# Swapping side chains on a nanobody against a Shewanella DUF3718 protein

The target is a DUF3718 domain-containing protein from Shewanella: MKARILFIPALLLGLTATAGATEYRFIAVDNSPETQMCVAAGSNKVTKLRMQFNEASGSPRYHANSIRCNDRSIAQFAHAYGADKAYDYLASHSRDKNRVIESVTIKDLSAAASQNSDEIVYIRVSSR

The starting nanobody, numbered sequentially rather than by an antibody scheme: EVQLLESGGGEVQPGGSLRLSCAASGFIFSISVMSWYRQAPGKQREWVSTILDDGTTDYAESVKGRFTISRDNAKNTLYLQMSSLRAEDTAVYYCAASLARISGGGIIYRVTRTYWGQGTLVTVKP

Predicted complex (target, then binder):
């Protein structure tokens, strides 16, 4: 009697193409506290940003309205990179000219940032 | 063919120092973004440090003030000077070379391809 040959087909689960997310990495061009605050803001690190504001001289309102990140207000910079939690904190302390008035830009930027394959993007950050 | 060869790993006592090197060939080193990563046993690979083509550097919080990344474009070599070493620094250290499209007047580096070395083991004795 010949043995039955049973081939169990190897079930390869189909590869599902998943949309990648862009990973932003912010690189401070100097060691100033203001540049480090910009990095925390773009990186959506709200707890670190609050600590930095508390350690520095001046109120959160002073910092949110005086700090520039790549020629934008720190709130506008956070918004440009989809840092929604940092933006909410910063905008609450920002004058109108230093906020993003129309929220459509936030959604559009976030959607564009998420549509490509896994990518790393380095952003040089200056507070000067 | 892109090649990245790490060296300088070994055993060291806590508080000691090591200098890692990564010899690079097969690409234009001077315009690349260079990084060090490490992988401890049973853990995911983690970012350690990055140096841009213009020498601008960044570090993971766990190594700030203890590690220094540098590059020598004339020798196509990346370095990591490690000091004040701790047991938690024990890992295989990997050199990574990233090719990037640069835009925004030199502000934005969009990585298109990353190459990896085979790693060098650093052991900090307990």
């Amino acid at each position: 009697m010949k043995a039955r040959i049973l081939f169990i087909p190897a079930l390869l689960l189909g590869l599902t193409a998943t949309a990648g997310a862009t990973e932003y990495r912010f690189i401070a061009v100097d060691n100033s506290p203001e540049t480090q605050m910009c990095v925390a803001a773009g990186s959506n690190k709200v707890t670190k940003l609050r600590m930095q504001f508390n350690e520095a001289s001046g109120s959160p309102r002073y910092h949110a309205n005086s700090i520039r990140c790549n020629d934008r207000s720190i709130a506008q910079f956070a918004h440009a990179y989809g840092a929604d939690k940092a933006y909410d904190y910063l905008a609450s302390h920002s004058r109108d000219k230093n906020r993003v008035i129309e929220s459509v830009t936030i959604k559009d930027l976030s959607a564009a940032a998420s549509q490509n394959s896994d990518e790393i993007v380095y952003i040089r950050v200056s507070s000067r | 063919e892109v090649q990245l060869l790490e060296s300088g790993g070994g055993e060291v006592q806590p508080g000691g120092s090591l200098r890692l090197s990564c010899a690079a060939s097969g690409f234009i080193f001077s315009i690349s973004v260079m990084s060090w990563y490490r992988q401890a046993p049973g853990k995911q690979r983690e970012w350690v440090s990055t140096i841009l083509d213009d020498g601008t550097t960044d570090y993971a919080e766990s190594v700030k003030g203890r590690f220094t990344i540098s590059r020598d474009n004339a020798k196509n070599t990346l370095y990591l000077q490690m000091s004040s070493l701790r047991a938690e620094d024990t890992a295989v250290y990997y050199c990574a070379a990233s090719l990037a499209r640069i835009s925004g007047g030199g502000i934005i580096y969009r990585v298109t391809r990353t190459y990896w070395g085979q790693g060098t083991l650093v052991t900090v004795k307990p």

Every structure and binding outcome here comes from computational prediction, not measurement.

## T56V

The predicted effect of T56V on binding, judged against the starting design, is an improvement. This CDR2 residue only grazes the target's I27, A28, V29 and R124, before and after. Valine replaces threonine's hydroxyl with a methyl, which may suit that mostly nonpolar patch. The swap is kept.

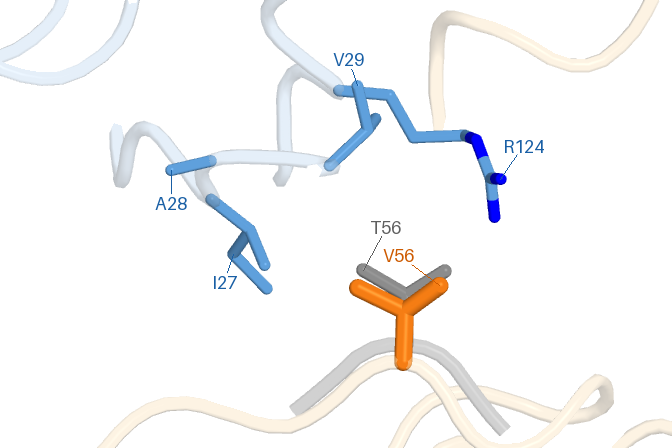
T56V, with the old side chain in gray, the new one in orange, and target residues I27, A28, V29 and R124 in blue. Throughout, dashed lines are the polar contacts of just the one model drawn; the description keeps to bonds found in a majority of the models.

## I28T, S98R and A100V

These swaps and their predicted consequence for complex formation: a large loss. The binder's I28 in CDR1 and S98 and A100 in CDR3 have no lasting contact with the target, yet the mutant cannot be placed on it reliably. The contacts don't explain why, and the swaps are dropped.

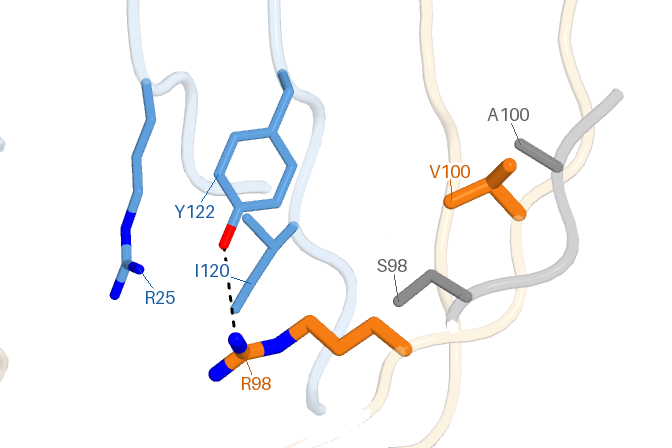
S98R and A100V with target residues R25, I120 and Y122.

## D58I, I107D and R110I

Predicted affinity after D58I, I107D and R110I: reduced. In CDR2, position 58 extends its packing from the target's I27 to R25 and F26. In CDR3, position 107 keeps its backbone hydrogen bond and packing with target R124, while position 110 stays against target V121 but trades its salt bridge to E119 for simple packing. Losing that charge pair may hurt, but the whole binder shifts too, so the cause is uncertain. The mutant is set aside.

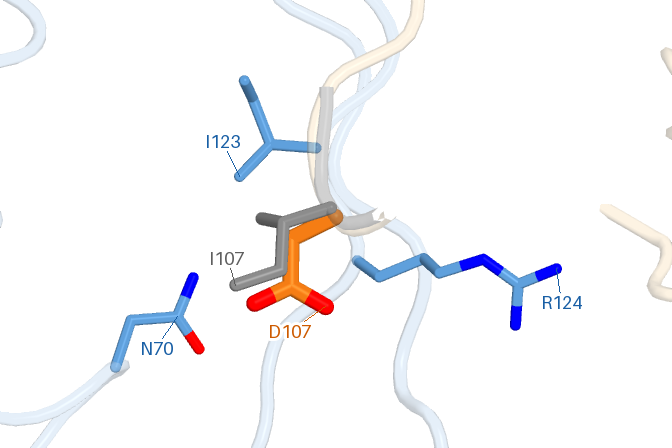
I107D with target residues N70, I123 and R124.

## S98R

The computed verdict on S98R alone: a large loss. The serine has no regular partner on the target, but with arginine there is no dependable model of the complex. A long, charged side chain may not fit at the base of CDR3. This swap, rejected again, could by itself account for the earlier result with I28T and A100V.

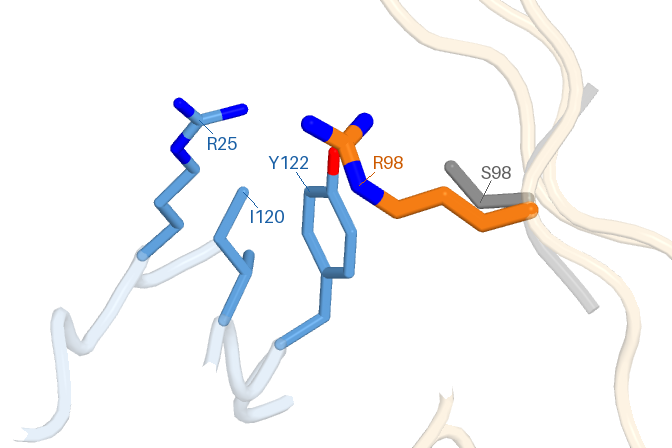
S98R laid onto the earlier design's pose, near target residues R25, I120 and Y122.

## R110Y

Against the best design so far, R110Y is predicted to reduce binding sharply. The binder's R110 forms a salt bridge with target E119 and rests against V121, whereas the mutant finds no convincing position. Tyrosine, like isoleucine before it, lacks the positive charge, which suggests that charge or flexible reach matters here. Arginine stays.

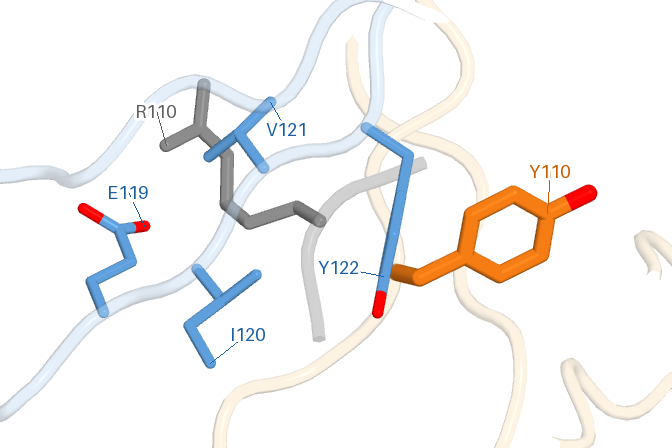
R110Y overlaid on the earlier pose, with target residues E119 through Y122.

## T57L, I108V, Y109K and V111S

For complex formation, the modelled consequence of these swaps is a large loss. T57 in CDR2 only brushes the target, but the others sit in a CDR3 stretch that pairs with a target strand. I108 lies against target I123, while Y109 and V111 make backbone hydrogen bonds to target Y122 and I120, respectively, and pack against them too.

The mutant has no trustworthy bound arrangement and is discarded. Smaller or more polar side chains may strip away the packing that supports the strand pairing.

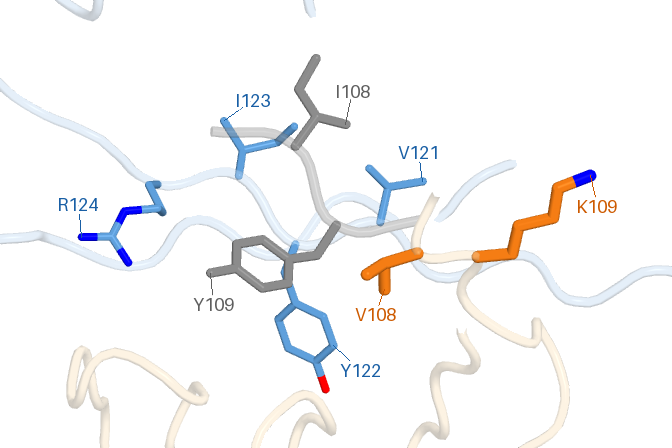
I108V and Y109K overlaid on the earlier pose, with target residues V121 through R124.

## L52Y, G106Q and Y109E

Expected affinity after L52Y, G106Q and Y109E: greatly reduced. L52 in CDR2 sits against the target's I27 and R124, G106 in CDR3 skims R124, and Y109 covers Y122 and R124. No clear complex emerges for the mutant. Crowding at 52, lost flexibility at 106 or a charge replacing the ring at 109 could each be responsible, and none is kept.

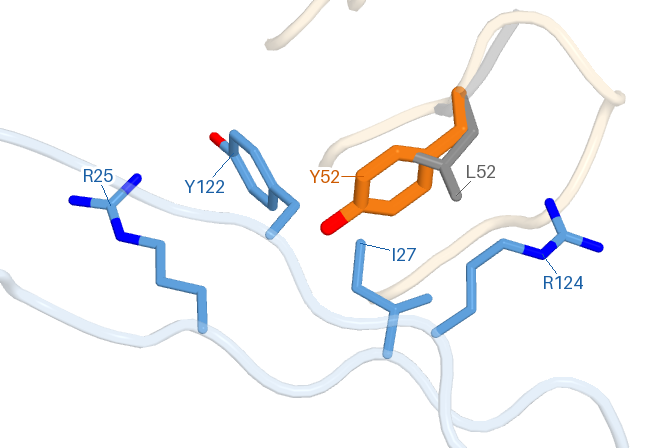
L52Y overlaid on the earlier pose, with target residues R25, I27, Y122 and R124.

## L52V

For L52V, the predicted verdict is a loss. Leucine presses against the target's I27 and R124, but valine hardly reaches them, and the binder's D58 also loses its packing on I27. Both side chains are hydrophobic, so the likely problem is valine's shorter reach. Leucine remains.

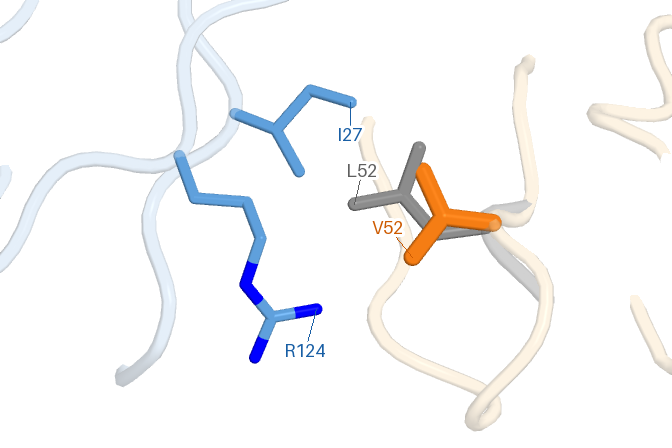
L52V, with the old binder laid onto the new pose beside target residues I27 and R124.

## V33I

The predicted effect of V33I on binding is about neutral. Either side chain at this CDR1 position leans on the target's Y122. There seems to be room for an extra carbon but no reward for it, so the best design so far keeps valine.

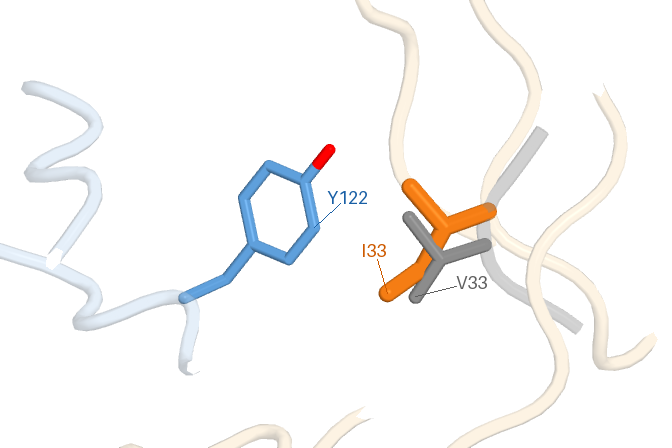
V33I beside target residue Y122.

## I108L, Y109E and V111L

These CDR3 swaps and their computed consequence for the complex: a large loss. The original residues engage the target's I120, Y122, I123 and R124, while the mutant's placement is too uncertain to read. Y109E is the most drastic change chemically, but the leucines also remove beta-branched residues, which generally favor strands. The set is dropped with no single cause established.

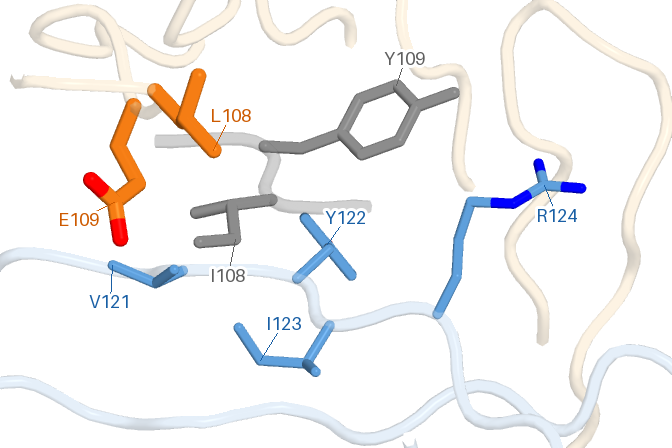
Y109E and I108L overlaid on the earlier pose, with target residues V121 through R124.

## S35P, G106D and I108F

Modelled affinity after S35P, G106D and I108F: much lower. Beforehand, S35 in CDR1 lightly touches target Y122, G106 skims target R124, and I108 packs against target I123. Afterward, no reliable complex is predicted. Proline could disturb the nanobody's own sheet, or phenylalanine could be too bulky, but this mutant cannot separate the possibilities. It is not kept.

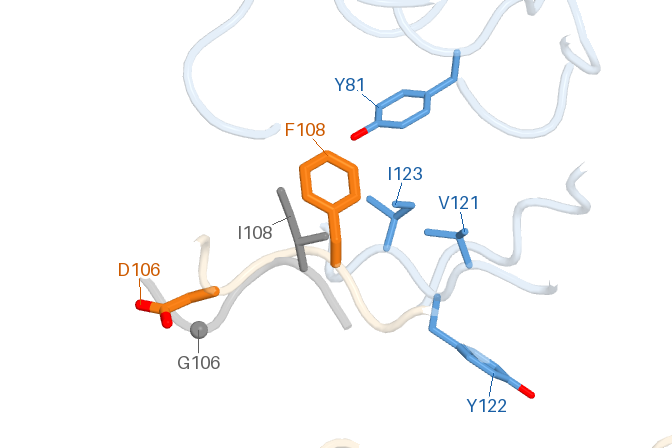
I108F and G106D with target residues Y81, V121, Y122 and I123.

## V33Y, S35E and L52I

The computed verdict on V33Y, S35E and L52I: a large loss. The binder's V33 and, more faintly, S35 meet target Y122, while L52 meets target I27 and R124. The mutant lacks a credible binding position and is rejected. Adding a large ring and a charge around Y122 may overfill a spot that tolerates isoleucine at 33.

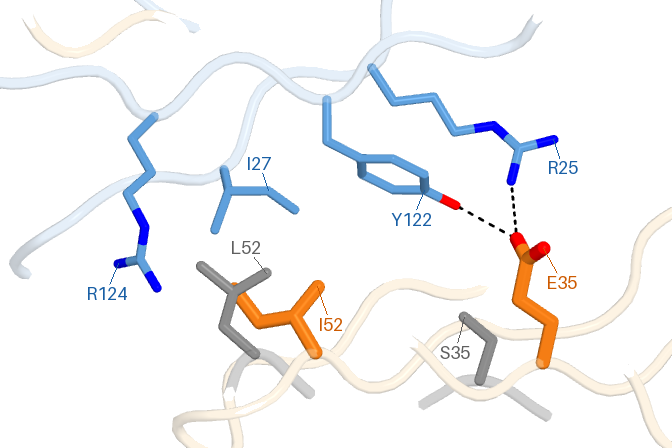
L52I and S35E with target residues R25, I27, Y122 and R124.

## T57V

Judged against the best design so far, T57V leaves predicted binding roughly unchanged. Both residues make only glancing contact with the target's I27 and A28. The chemistry that helps next door at 56 brings no clear benefit here, and threonine stays.

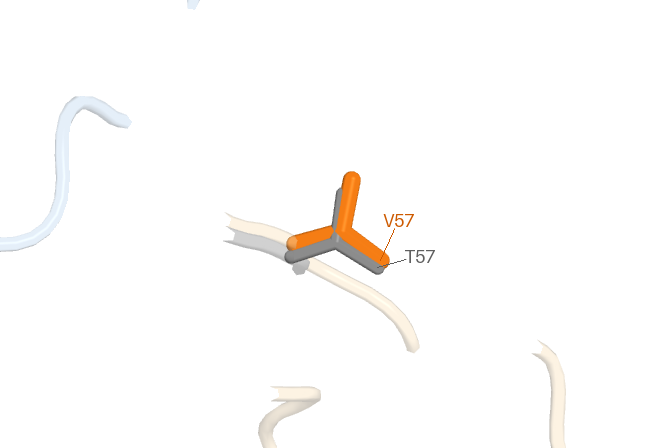
T57V, with no target residue close enough to be drawn.

## D53P, S103Y, I107D and R113K

The predicted consequence of these swaps for complex formation is a gain. D107 keeps the backbone hydrogen bond to target R124 and replaces isoleucine's packing with a salt bridge. Y103 in CDR3 newly grazes the target's L109, while positions 53 in CDR2 and 113 in CDR3 still make no lasting contact. Elsewhere, the binder's V56 settles against target V29, and the binder's Y109 stops packing on R124.

The salt bridge is an appealing explanation, but I107D is not tested alone, and it formed no such bridge alongside D58I and R110I. All four swaps are carried forward with T56V.

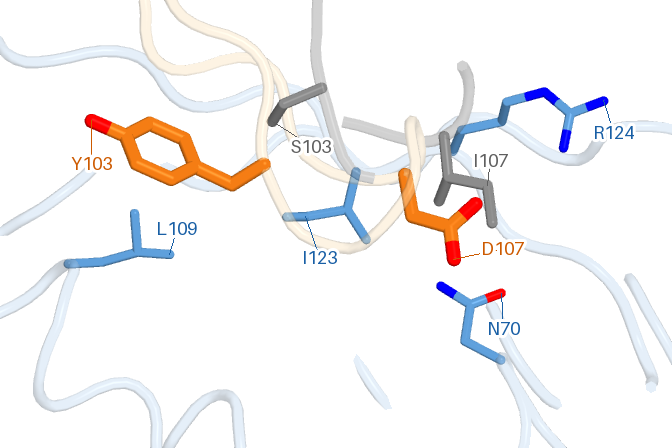
I107D and S103Y with target residues N70, L109, I123 and R124.

## V33L, T50L and L52K

Predicted affinity after V33L, T50L and L52K: greatly reduced. All three original residues pack against target Y122, with T50 and L52 in CDR2 also covering I27, and L52 reaching R124. The mutant cannot be positioned with confidence and is discarded. Lysine would bring a positive charge near R124, and the leucines may crowd Y122.

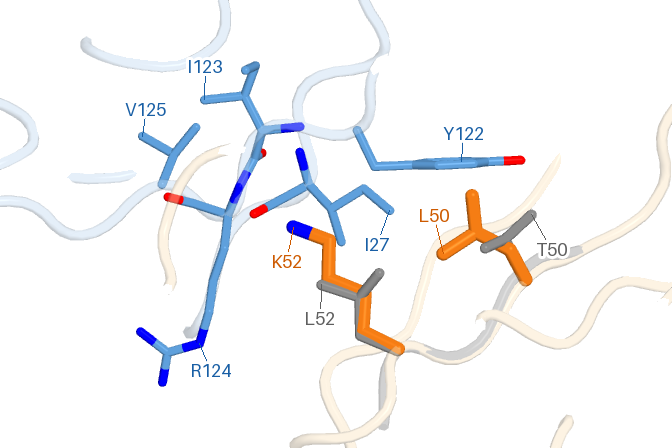
L52K and T50L overlaid on the earlier pose, with target residues including I27, Y122 and R124.

## Y103L, D107F and Y109W

For Y103L, D107F and Y109W, the modelled verdict is a large loss. L103 gives up the light touch on target L109. F107 packs against target N70 but cannot form the salt bridge to R124, and W109 packs on R124 as well as Y122. The backbone hydrogen bonds at 107 and 109 survive. Extra packing may be a poor trade for the charge pair, though tryptophan's bulk could also matter. Nothing is kept.

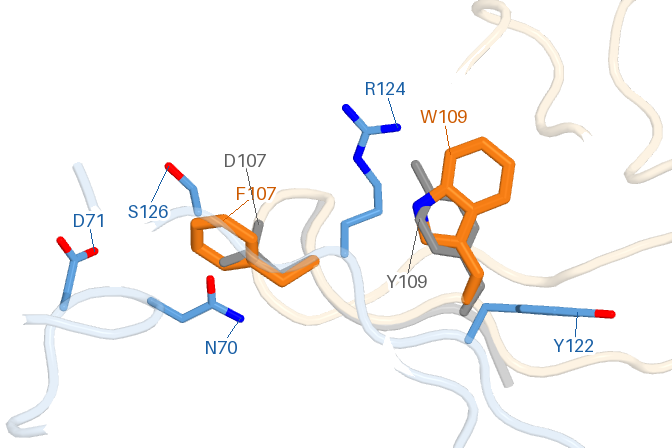
D107F and Y109W with target residues N70, D71, Y122, R124 and S126.

## S32A, V33I, D54S and D107N

The predicted effect of these swaps on binding is a steep reduction. In CDR1, position 32 still has no steady contact, and position 33 still meets target Y122. The binder's D54 in CDR2 and D107 lose their salt bridges to target R124: S54 scarcely reaches it, while N107 keeps the backbone bond and offers packing and a neutral hydrogen bond. Since V33I alone was about neutral earlier, the missing negative charges are the likeliest cause. The aspartates stay, and the mutant is dropped.

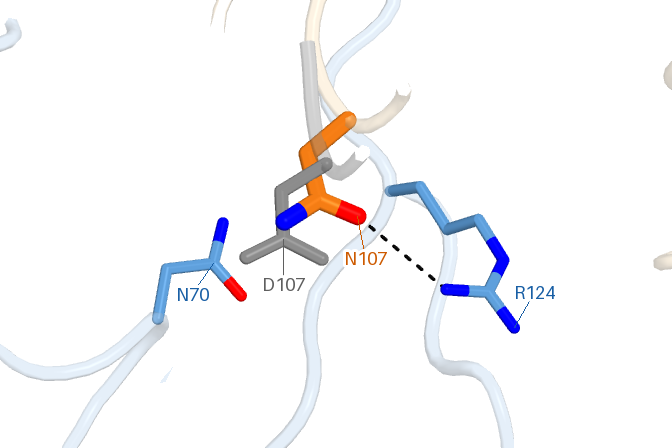
D107N with target residues N70 and R124.

## L99E, A100V and Y109F

These CDR3 swaps and their predicted consequence for complex formation: a gain. F109 keeps tyrosine's backbone hydrogen bond and packing with target Y122, so the hydroxyl appears dispensable. Positions 99 and 100 have no persistent target contact before or after. The contacts don't explain the gain, and all three swaps are kept.

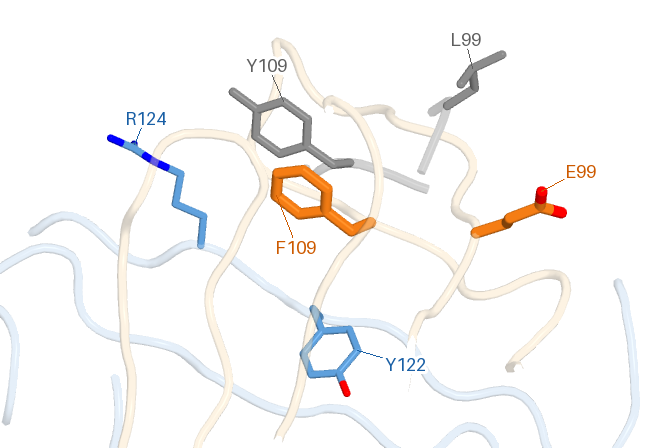
Y109F and L99E with target residues Y122 and R124.

## The resulting design

The best design overall carries D53P, T56V, L99E, A100V, S103Y, I107D, Y109F and R113K. It is predicted to bind far better than the starting nanobody, with a confidently modelled interface.

Its sequence: EVQLLESGGGEVQPGGSLRLSCAASGFIFSISVMSWYRQAPGKQREWVSTILPDGVTDYAESVKGRFTISRDNAKNTLYLQMSSLRAEDTAVYYCAASEVRIYGGGDIFRVTKTYWGQGTLVTVKP

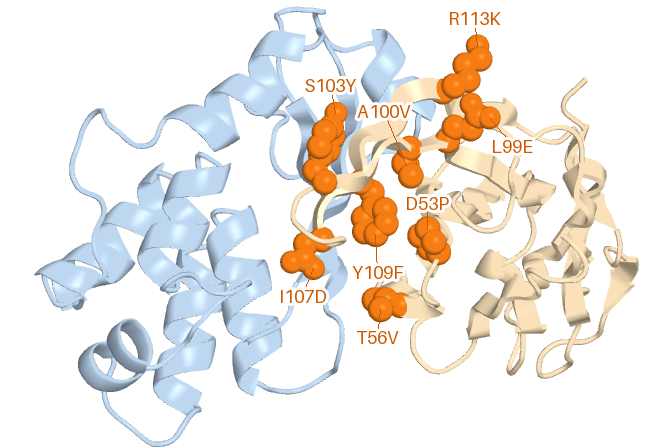
The final complex, with the target in pale blue, the binder in pale orange, and side chains that differ from the start as orange spheres.

## What this target wants from a binder

The predictions favor a CDR3 that pairs with the target's strand, with backbone hydrogen bonds from binder positions 107, 109 and 111 to target R124, Y122 and I120. Along it, they favor isoleucine at 108, phenylalanine or tyrosine at 109, and valine at 111. Arginine is preferred at 110, although in the final model it packs against target E119 and V121 without its earlier salt bridge.

Around target R124, they favor negative charge, supplied by aspartates at binder positions 54 and 107. Over target I27, V29 and Y122, they favor modest, mostly nonpolar side chains: valine or isoleucine at 33, threonine at 50, leucine at 52 and valine at 56. The binder's D58 also rests on I27, and its framework Y37, never varied, hydrogen-bonds to target R25.

The clearest swaps to avoid are S98R, R110Y and L52V, each predicted to weaken binding on its own. Evidence from combined swaps is less certain, but it argues against a charge at 109, bulky residues crowding target Y122, and removing the acids beside target R124.